Engineer: This site on outer membrane protein A, from Gammaproteobacteria, mixes exposed hydrophobic side chains, such as phenylalanine and isoleucine, with arginines, aspartates and open loop backbone. How does a 79-residue minibinder cover the greasy patches while satisfying the polar groups?

The target is: MLRAPAPAPEVQTKHFTLKSDVLFNFNKATLKPEGQAALDQLYSQLSNLDPKDGSVVVLGYTDRIGSDAYNQGLSERRAQSVVDYLISKGIPADKISARGMGESNPVTGNTCDNVKQRAALIDCLAPDRRVEIEVKGIKDVVTQPQA

The starting binder is: NYVFEVEFQALSERDTRFAERLKREARREARRRGIEGFRVFESDNRVAFSIEVESEEQRRKAEELARLIRRRIERYKRQ

Structure prediction before any mutation:
């Protein structure tokens, strides 16, 4: 029997979802003040990011009706704007990155499949128009293991 | 239950400014004409104008507004 390795330090993974309509204006990648405020609140939960093993990935998503090449480019620029903002708040640039995910992983699944009117479909698919932020390596702030 | 839809896709900052003007103008016209069921929906760079009405009187008004919006878009694209 192999000897069990020493317990690894406890790290946490957190996932955040922000609606694109909250973060950005129509056809823009510049953050709205409301979007900055939402990211400020999110950033307060990242203050203990492990400088060694911590990482942040910002994922931009579209709905399936915005899946053309222009919209994928817009979602990538939007994810980058979020990254740039979080860097300005203090996240090290080498620990954070942006990815455009296009229409993959729809939150709505098939629940909008029977919606025939274009306007109603846009409204139904709103949850898919989002930015997800995946954070790994957050350490507990209150308790530290003794060395 | 009559439904009229018009859609515009913005592919530039100039298009974005036009879309913002178009939304304001369409809302004003819908209100002035007493059209019920006028709504604006936005995806990332697409705006949809939806007019859903139930009476024949409202249908005529809705059709006229939809035509006005379509013509504004066509005129803009020719410039």
């Amino acid at each position: 029997m192999l000897r069990a390795p020493a317990p690894a330090p406890e790290v946490q993974t957190k996932h955040f979802t922000l609606k694109s309509d909250v973060l950005f204006n129509f056809n823009k990648a510049t953050l709205k003040p409301e979007g900055q405020a939402a990211l400020d609140q999110l950033y307060s939960q990242l203050s203990n990011l492990d400088p060694k093993d911590g990482s942040v990935v910002v994922l931009g998503y579209t709905d399936r009706i915005g899946s053309d090449a222009y919209n994928q480019g817009l979602s990538e620029r939007r994810a980058q704007s979020v990254v740039d903002y979080l860097i300005s708040k203090g996240i090290p640039a080498d620990k954070i990155s942006a990815r455009g995910m296009g229409e993959s992983n729809p939150v709505t699944g098939n629940t909008c499949d029977n919606v025939k009117q274009r306007a109603a479909l846009i409204d139904c698919l709103a949850p898919d128009r989002r930015v997800e932020i995946e954070v790994k390596g957050i350490k507990d702030v209150v308790t530290q293991p003794q060395a | 239950n009559y439904v009229f839809e018009v859609e515009f896709q913005a592919l530039s900052e100039r298009d974005t400014r036009f879309a913002e003007r178009l939304k304001r103008e369409a809302r004003r016209e819908a209100r002035r004409r007493g059209i019920e069921g006028f709504r604006v929906f936005e995806s990332d760079n697409r705006v949809a104008f939806s007019i859903e009405v139930e009476s024949e009187e409202q249908r005529r008004k809705a059709e006229e507004l939809a035509r006005l919006i379509r013509r504004r878009i066509e005129r803009y694209k020719r410039q």

Analyst: It presents three strands, their loops and a helix. Its structures and all effects on binding are model predictions, untested by experiment. Each variant is compared with the parent, the best design so far.

Engineer: Take Ser43→Val with Arg46→Asn. The binder's loop serine hydrogen-bonds to target Asp63 and touches Ile122, while its strand arginine bonds to the Ile65 backbone and pairs with Asp68, close to Arg118. What happens?

Analyst: The variant is far inferior by the score. It cannot be placed reliably on the target, so there are no new contacts to interpret. Removing two polar anchors may be responsible, but their effects cannot be separated.

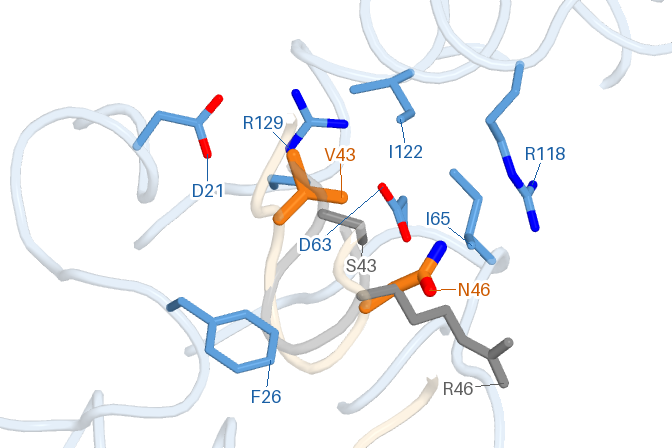
Ser43→Val and Arg46→Asn near target Asp63, Ile65 and Ile122, with old side chains gray, new ones orange and target residues blue. Each close-up shows one of several predicted models, with close polar atoms joined by dashes; some don't hold up in repeat predictions, and the text doesn't count them.

Engineer: What about Glu42→Val? That second-strand residue rests on target Phe26, and its backbone bonds to Arg129.

Analyst: It is predicted to bind more weakly. Valine still touches Phe26, but the Arg129 bond disappears and binder Phe41 leaves target Ile122. Branching so near the backbone may shift the strand.

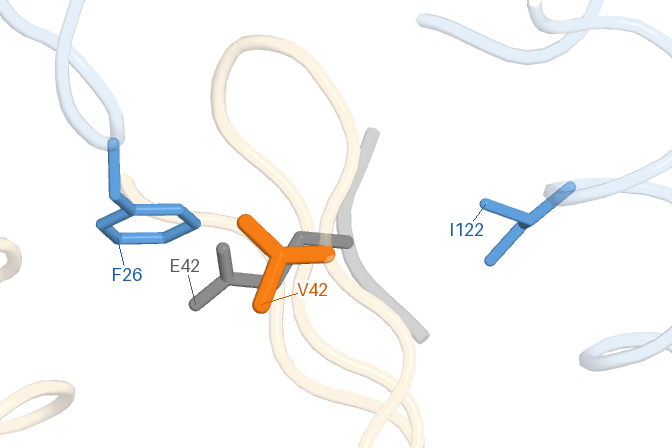
Glu42→Val with target Phe26 and Ile122.

Engineer: Binder Leu11 lies in a loop against target Tyr70. How does Leu11→Trp fare?

Analyst: A weaker binder is expected. Tryptophan keeps Tyr70 and also reaches Ser67, so the contacts offer no clear explanation. The ring may be awkwardly bulky here.

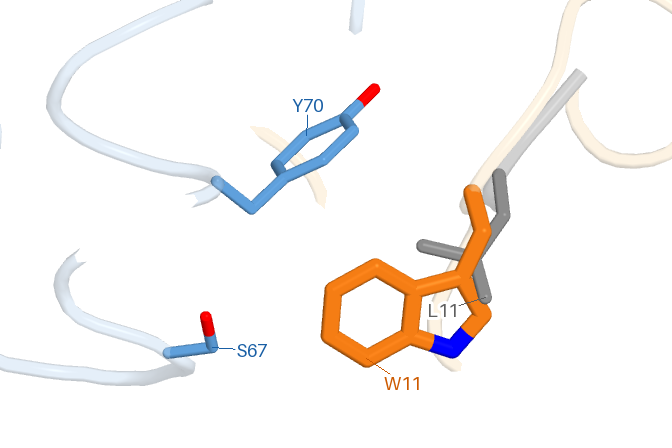
Leu11→Trp with target Ser67 and Tyr70.

Engineer: And Val3→Ala with Glu42→Asp? The first-strand valine touches target Gln117, and the glutamate has its Phe26 and Arg129 contacts.

Analyst: The score barely moves, so the parent stays. Alanine loses Gln117, though binder Glu52 now bonds to it. Aspartate keeps Phe26 without the Arg129 bond, suggesting that losing this bond does not alone explain the result for Val42.

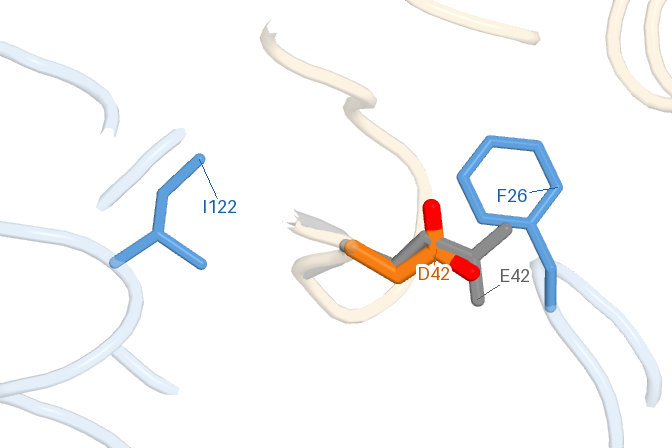
Glu42→Asp with target Phe26 and Ile122.

Engineer: Consider Glu20→Ser with Arg46→Met. The helix glutamate only grazes target Phe26, while the arginine bonds to Ile65 and Asp68, near Arg118.

Analyst: This variant is predicted to bind more tightly and becomes the parent. Serine makes no lasting contact, and methionine settles against target Ile65 and Ile122. Hydrophobic contact and relief of repulsion from Arg118 plausibly outweigh the lost salt bridge, although neither change appears alone.

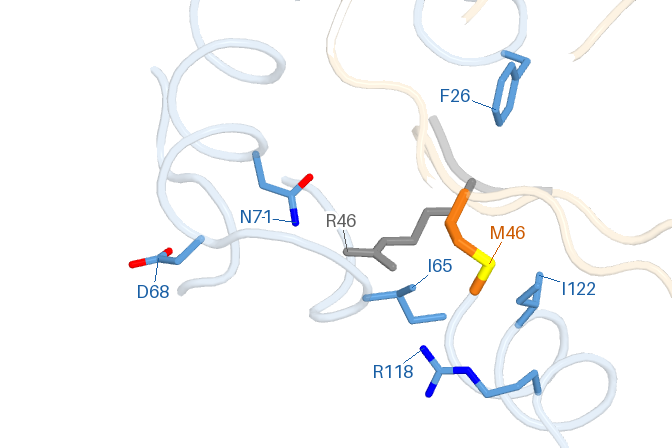
Arg46→Met with target Ile65, Asp68, Arg118 and Ile122.

Engineer: What does Leu11→Ala do to the residue lying against target Tyr70?

Analyst: Predicted binding is about the same. Alanine still reaches the ring, though binder Ser43 loses its bond to target Asp63. A small side chain seems sufficient at position 11.

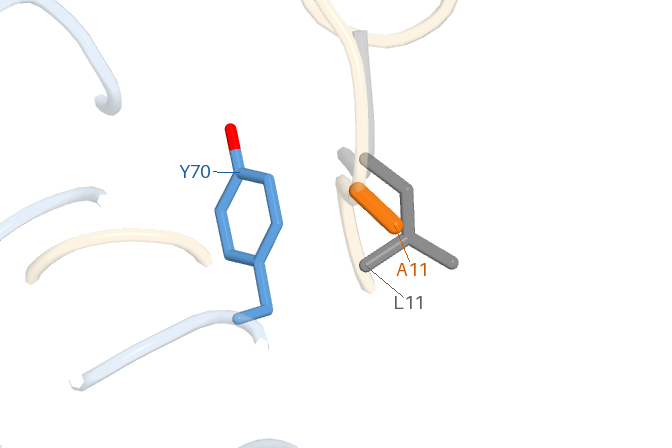
Leu11→Ala with target Tyr70.

Engineer: How about Glu7→Leu with Glu13→Asp? The strand glutamate forms a salt bridge with target Arg118, and the helix one just brushes Lys28.

Analyst: The pair is level with the parent by the score. Leucine lies against Arg118, while aspartate forms a salt bridge with Lys28. The gains and losses may cancel.

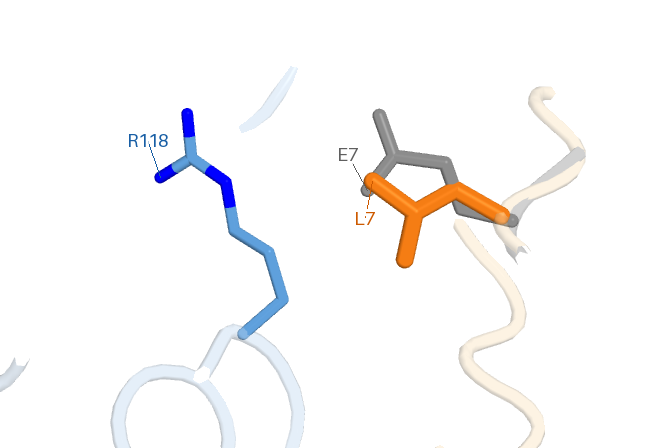
Glu7→Leu with target Arg118.

Engineer: Binder Met46 covers target Ile65 and Ile122. What follows from Met46→Tyr?

Analyst: No real difference in binding is expected, and methionine stays. Tyrosine covers both isoleucines and bonds to Arg118, while binder Asn45 loses its bond to target Asn71. Either uncharged, largely nonpolar side chain appears to suit this patch.

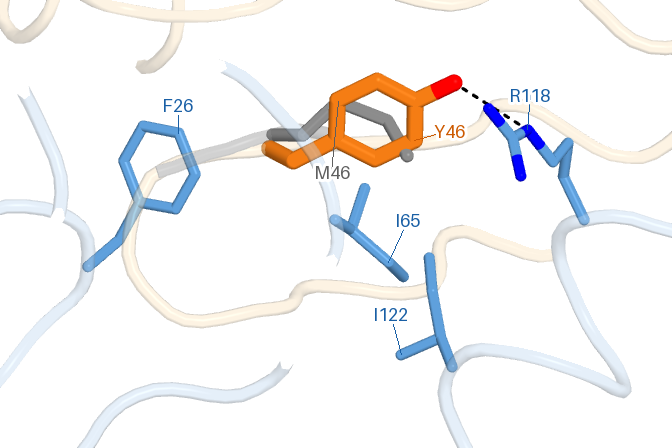
Met46→Tyr with target Ile65, Arg118 and Ile122.

Engineer: Take Gln9→Glu with Asn45→His. The strand glutamine touches target Gly66; the loop asparagine touches Asn27 and Tyr70 and bonds to Asn71.

Analyst: The result is superior by the score, and both changes carry forward. Glutamate adds a bond to the backbone of target Ser67. Histidine keeps asparagine's contacts and extends to Leu74. Its ring probably fills more space while still hydrogen-bonding, but either change could supply the gain.

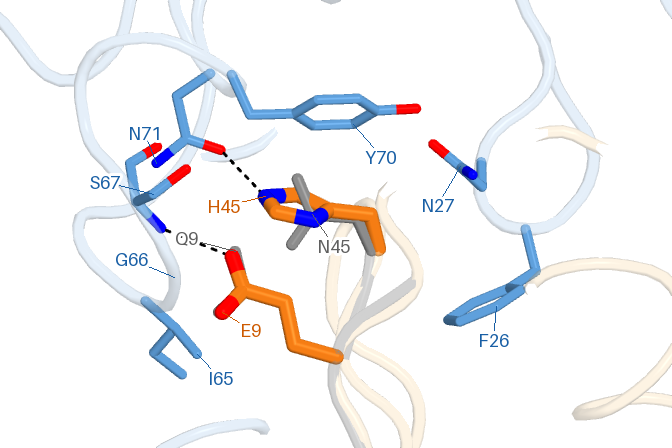
Gln9→Glu and Asn45→His with target Asn27, Gly66, Ser67, Tyr70 and Asn71.

Engineer: Binder Glu7 lies along target Arg118 and pairs with its charge. Does Glu7→Asp matter?

Analyst: Hardly at all by the score, and glutamate remains. Aspartate preserves the contact and the salt bridge, presumably because the flexible arginine can meet either length.

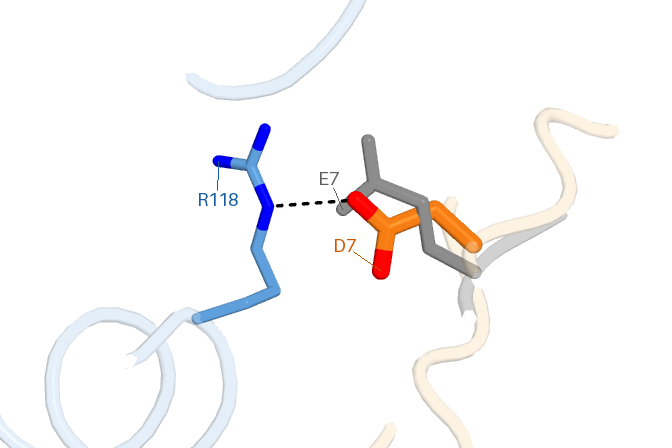
Glu7→Asp with target Arg118.

Engineer: What about Glu5→Tyr with Asp44→Glu? The strand glutamate touches target Gln117 and Arg118 and bonds to the backbone of Arg118 and Ala119. The loop aspartate pairs with Arg78, bonds to the Asn27 and Asp63 backbones, and touches Thr62 and Arg129.

Analyst: This is expected to be a much weaker binder. Tyrosine touches and bonds to Gln117 but loses both backbone bonds. Glu44 keeps its backbone bonds and reaches Leu74, yet no longer forms the Arg78 salt bridge. Both sites probably need a precisely placed carboxylate, though the cost cannot be divided between them.

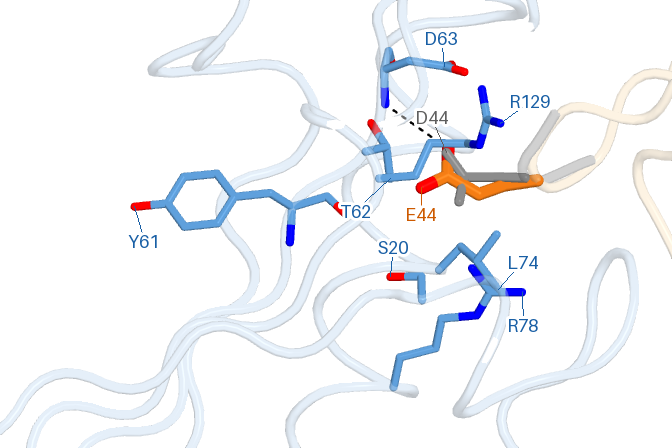
Asp44→Glu with target Thr62, Asp63, Leu74, Arg78 and Arg129.

Engineer: On the binder's third strand, Ala48 scarcely reaches target Arg118 and Ile122. What does Ala48→Val do?

Analyst: Tighter binding is predicted, making this the new parent. Valine fits against Arg118, Ala119 and Ile122. Its extra methyl groups likely fill a gap beside the target helix, and valine suits a strand. This gain belongs to a single change.

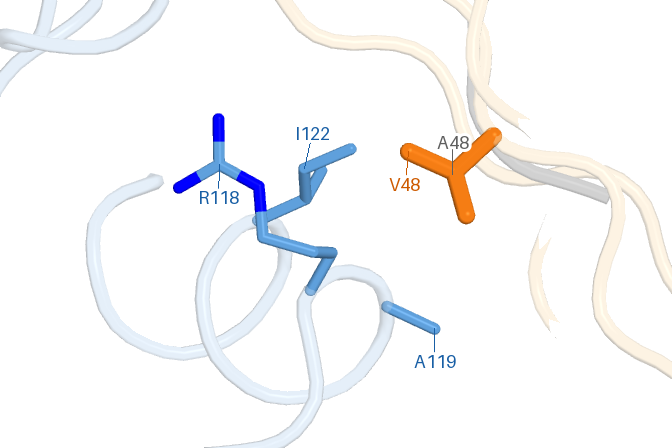
Ala48→Val with target Arg118, Ala119 and Ile122.

Engineer: And Glu5→Trp with Phe41→Leu? The glutamate holds the Arg118 and Ala119 backbone and touches Gln117, while the second-strand phenylalanine covers target Ala119, Ile122 and Asp123.

Analyst: The variant is inferior by the score. Tryptophan only rests on Arg118, and leucine loses Asp123, although binder Arg39 now pairs with it. As with Tyr5, the backbone bonds vanish, which suggests they matter, but the smaller side chain at 41 may also contribute.

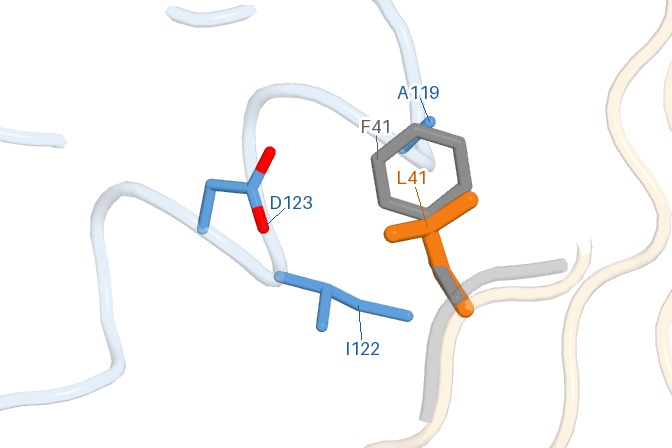
Phe41→Leu with target Ala119, Ile122 and Asp123.

Engineer: Binder Glu9 touches target Gly66 and bonds to Ser67 through both backbone and side chain. How does Glu9→Lys compare?

Analyst: It is predicted to bind about as well, and the parent stands. Lysine keeps only Gly66, while binder His45 trades target Asn71 and Leu74 for Ser67. A negative charge at 9 therefore seems optional, perhaps because histidine compensates.

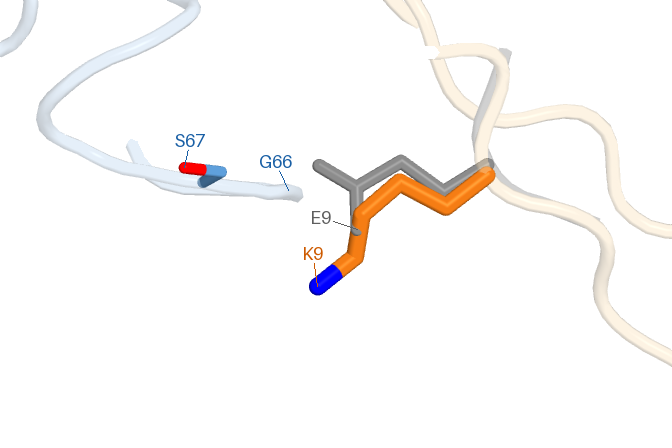
Glu9→Lys with target Gly66 and Ser67.

Engineer: What of Leu11→Lys with Glu42→Leu, whose old side chains touch target Tyr70 and Phe26, respectively?

Analyst: The score shows a tie, so neither is kept. Both contacts persist, probably because each new side chain can lay its hydrocarbon portion against a ring. Leucine also branches farther from the backbone than valine does.

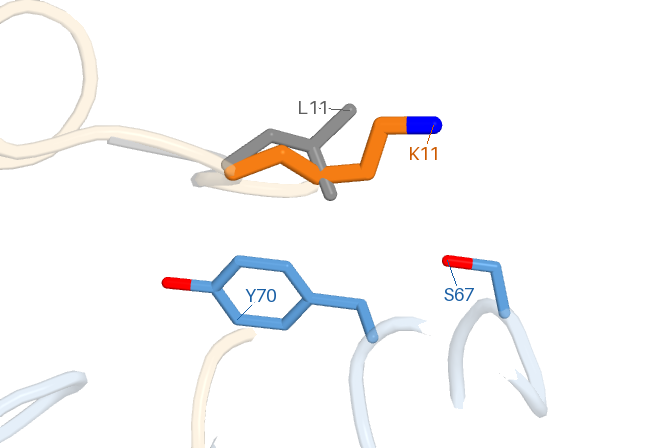
Leu11→Lys with target Ser67 and Tyr70.

Engineer: And Val3→Leu, where the binder touches target Gln117?

Analyst: Expected binding is essentially unchanged. Leucine makes the same contact, and its extra carbon apparently finds nothing more to cover.

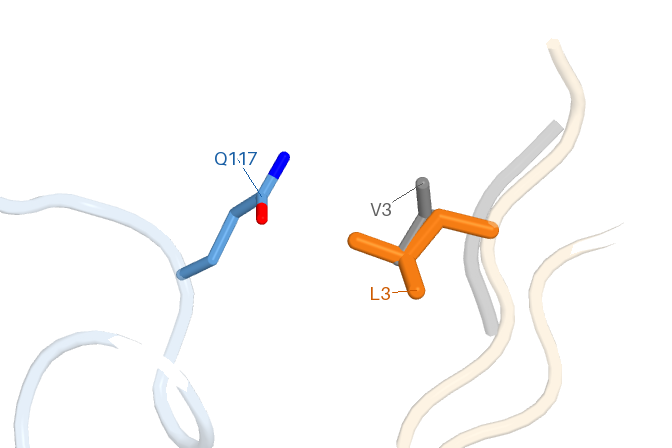
Val3→Leu with target Gln117.

Engineer: Which design is best overall?

Analyst: The one carrying Gln9→Glu, Glu20→Ser, Asn45→His, Arg46→Met and Ala48→Val. It is far superior to the start by the score, and its interface is predicted with confidence.

Its sequence is: NYVFEVEFEALSERDTRFASRLKREARREARRRGIEGFRVFESDHMVVFSIEVESEEQRRKAEELARLIRRRIERYKRQ

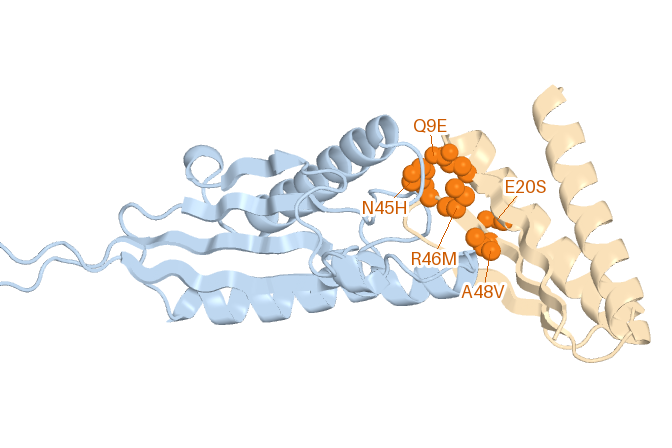
The final complex, with the target pale blue, the binder pale orange and side chains that differ from the start as orange spheres.

Engineer: So what does this target want from a binder?

Analyst: The predictions favor hydrophobic cover over target Ile65, Ala119 and Ile122, supplied by binder Phe41, methionine or tyrosine at 46, and valine at 48, the only gain traced to one change. They also favor keeping the binder's polar anchors: Glu5 on the backbone of target Arg118 and Ala119, Asp44 paired with Arg78, and Ser43 beside Asp63, with His45 against Tyr70 and Asn71. The evidence for these comes from paired changes.

Binder positions 3, 7 and 9 appear tolerant, and 11 and 42 accept several side chains. The predictions disfavor tryptophan at 11 and valine at 42 and, less certainly, aromatic rings at 5, a longer acid at 44, and removing the polar anchors at 43 and 46 together.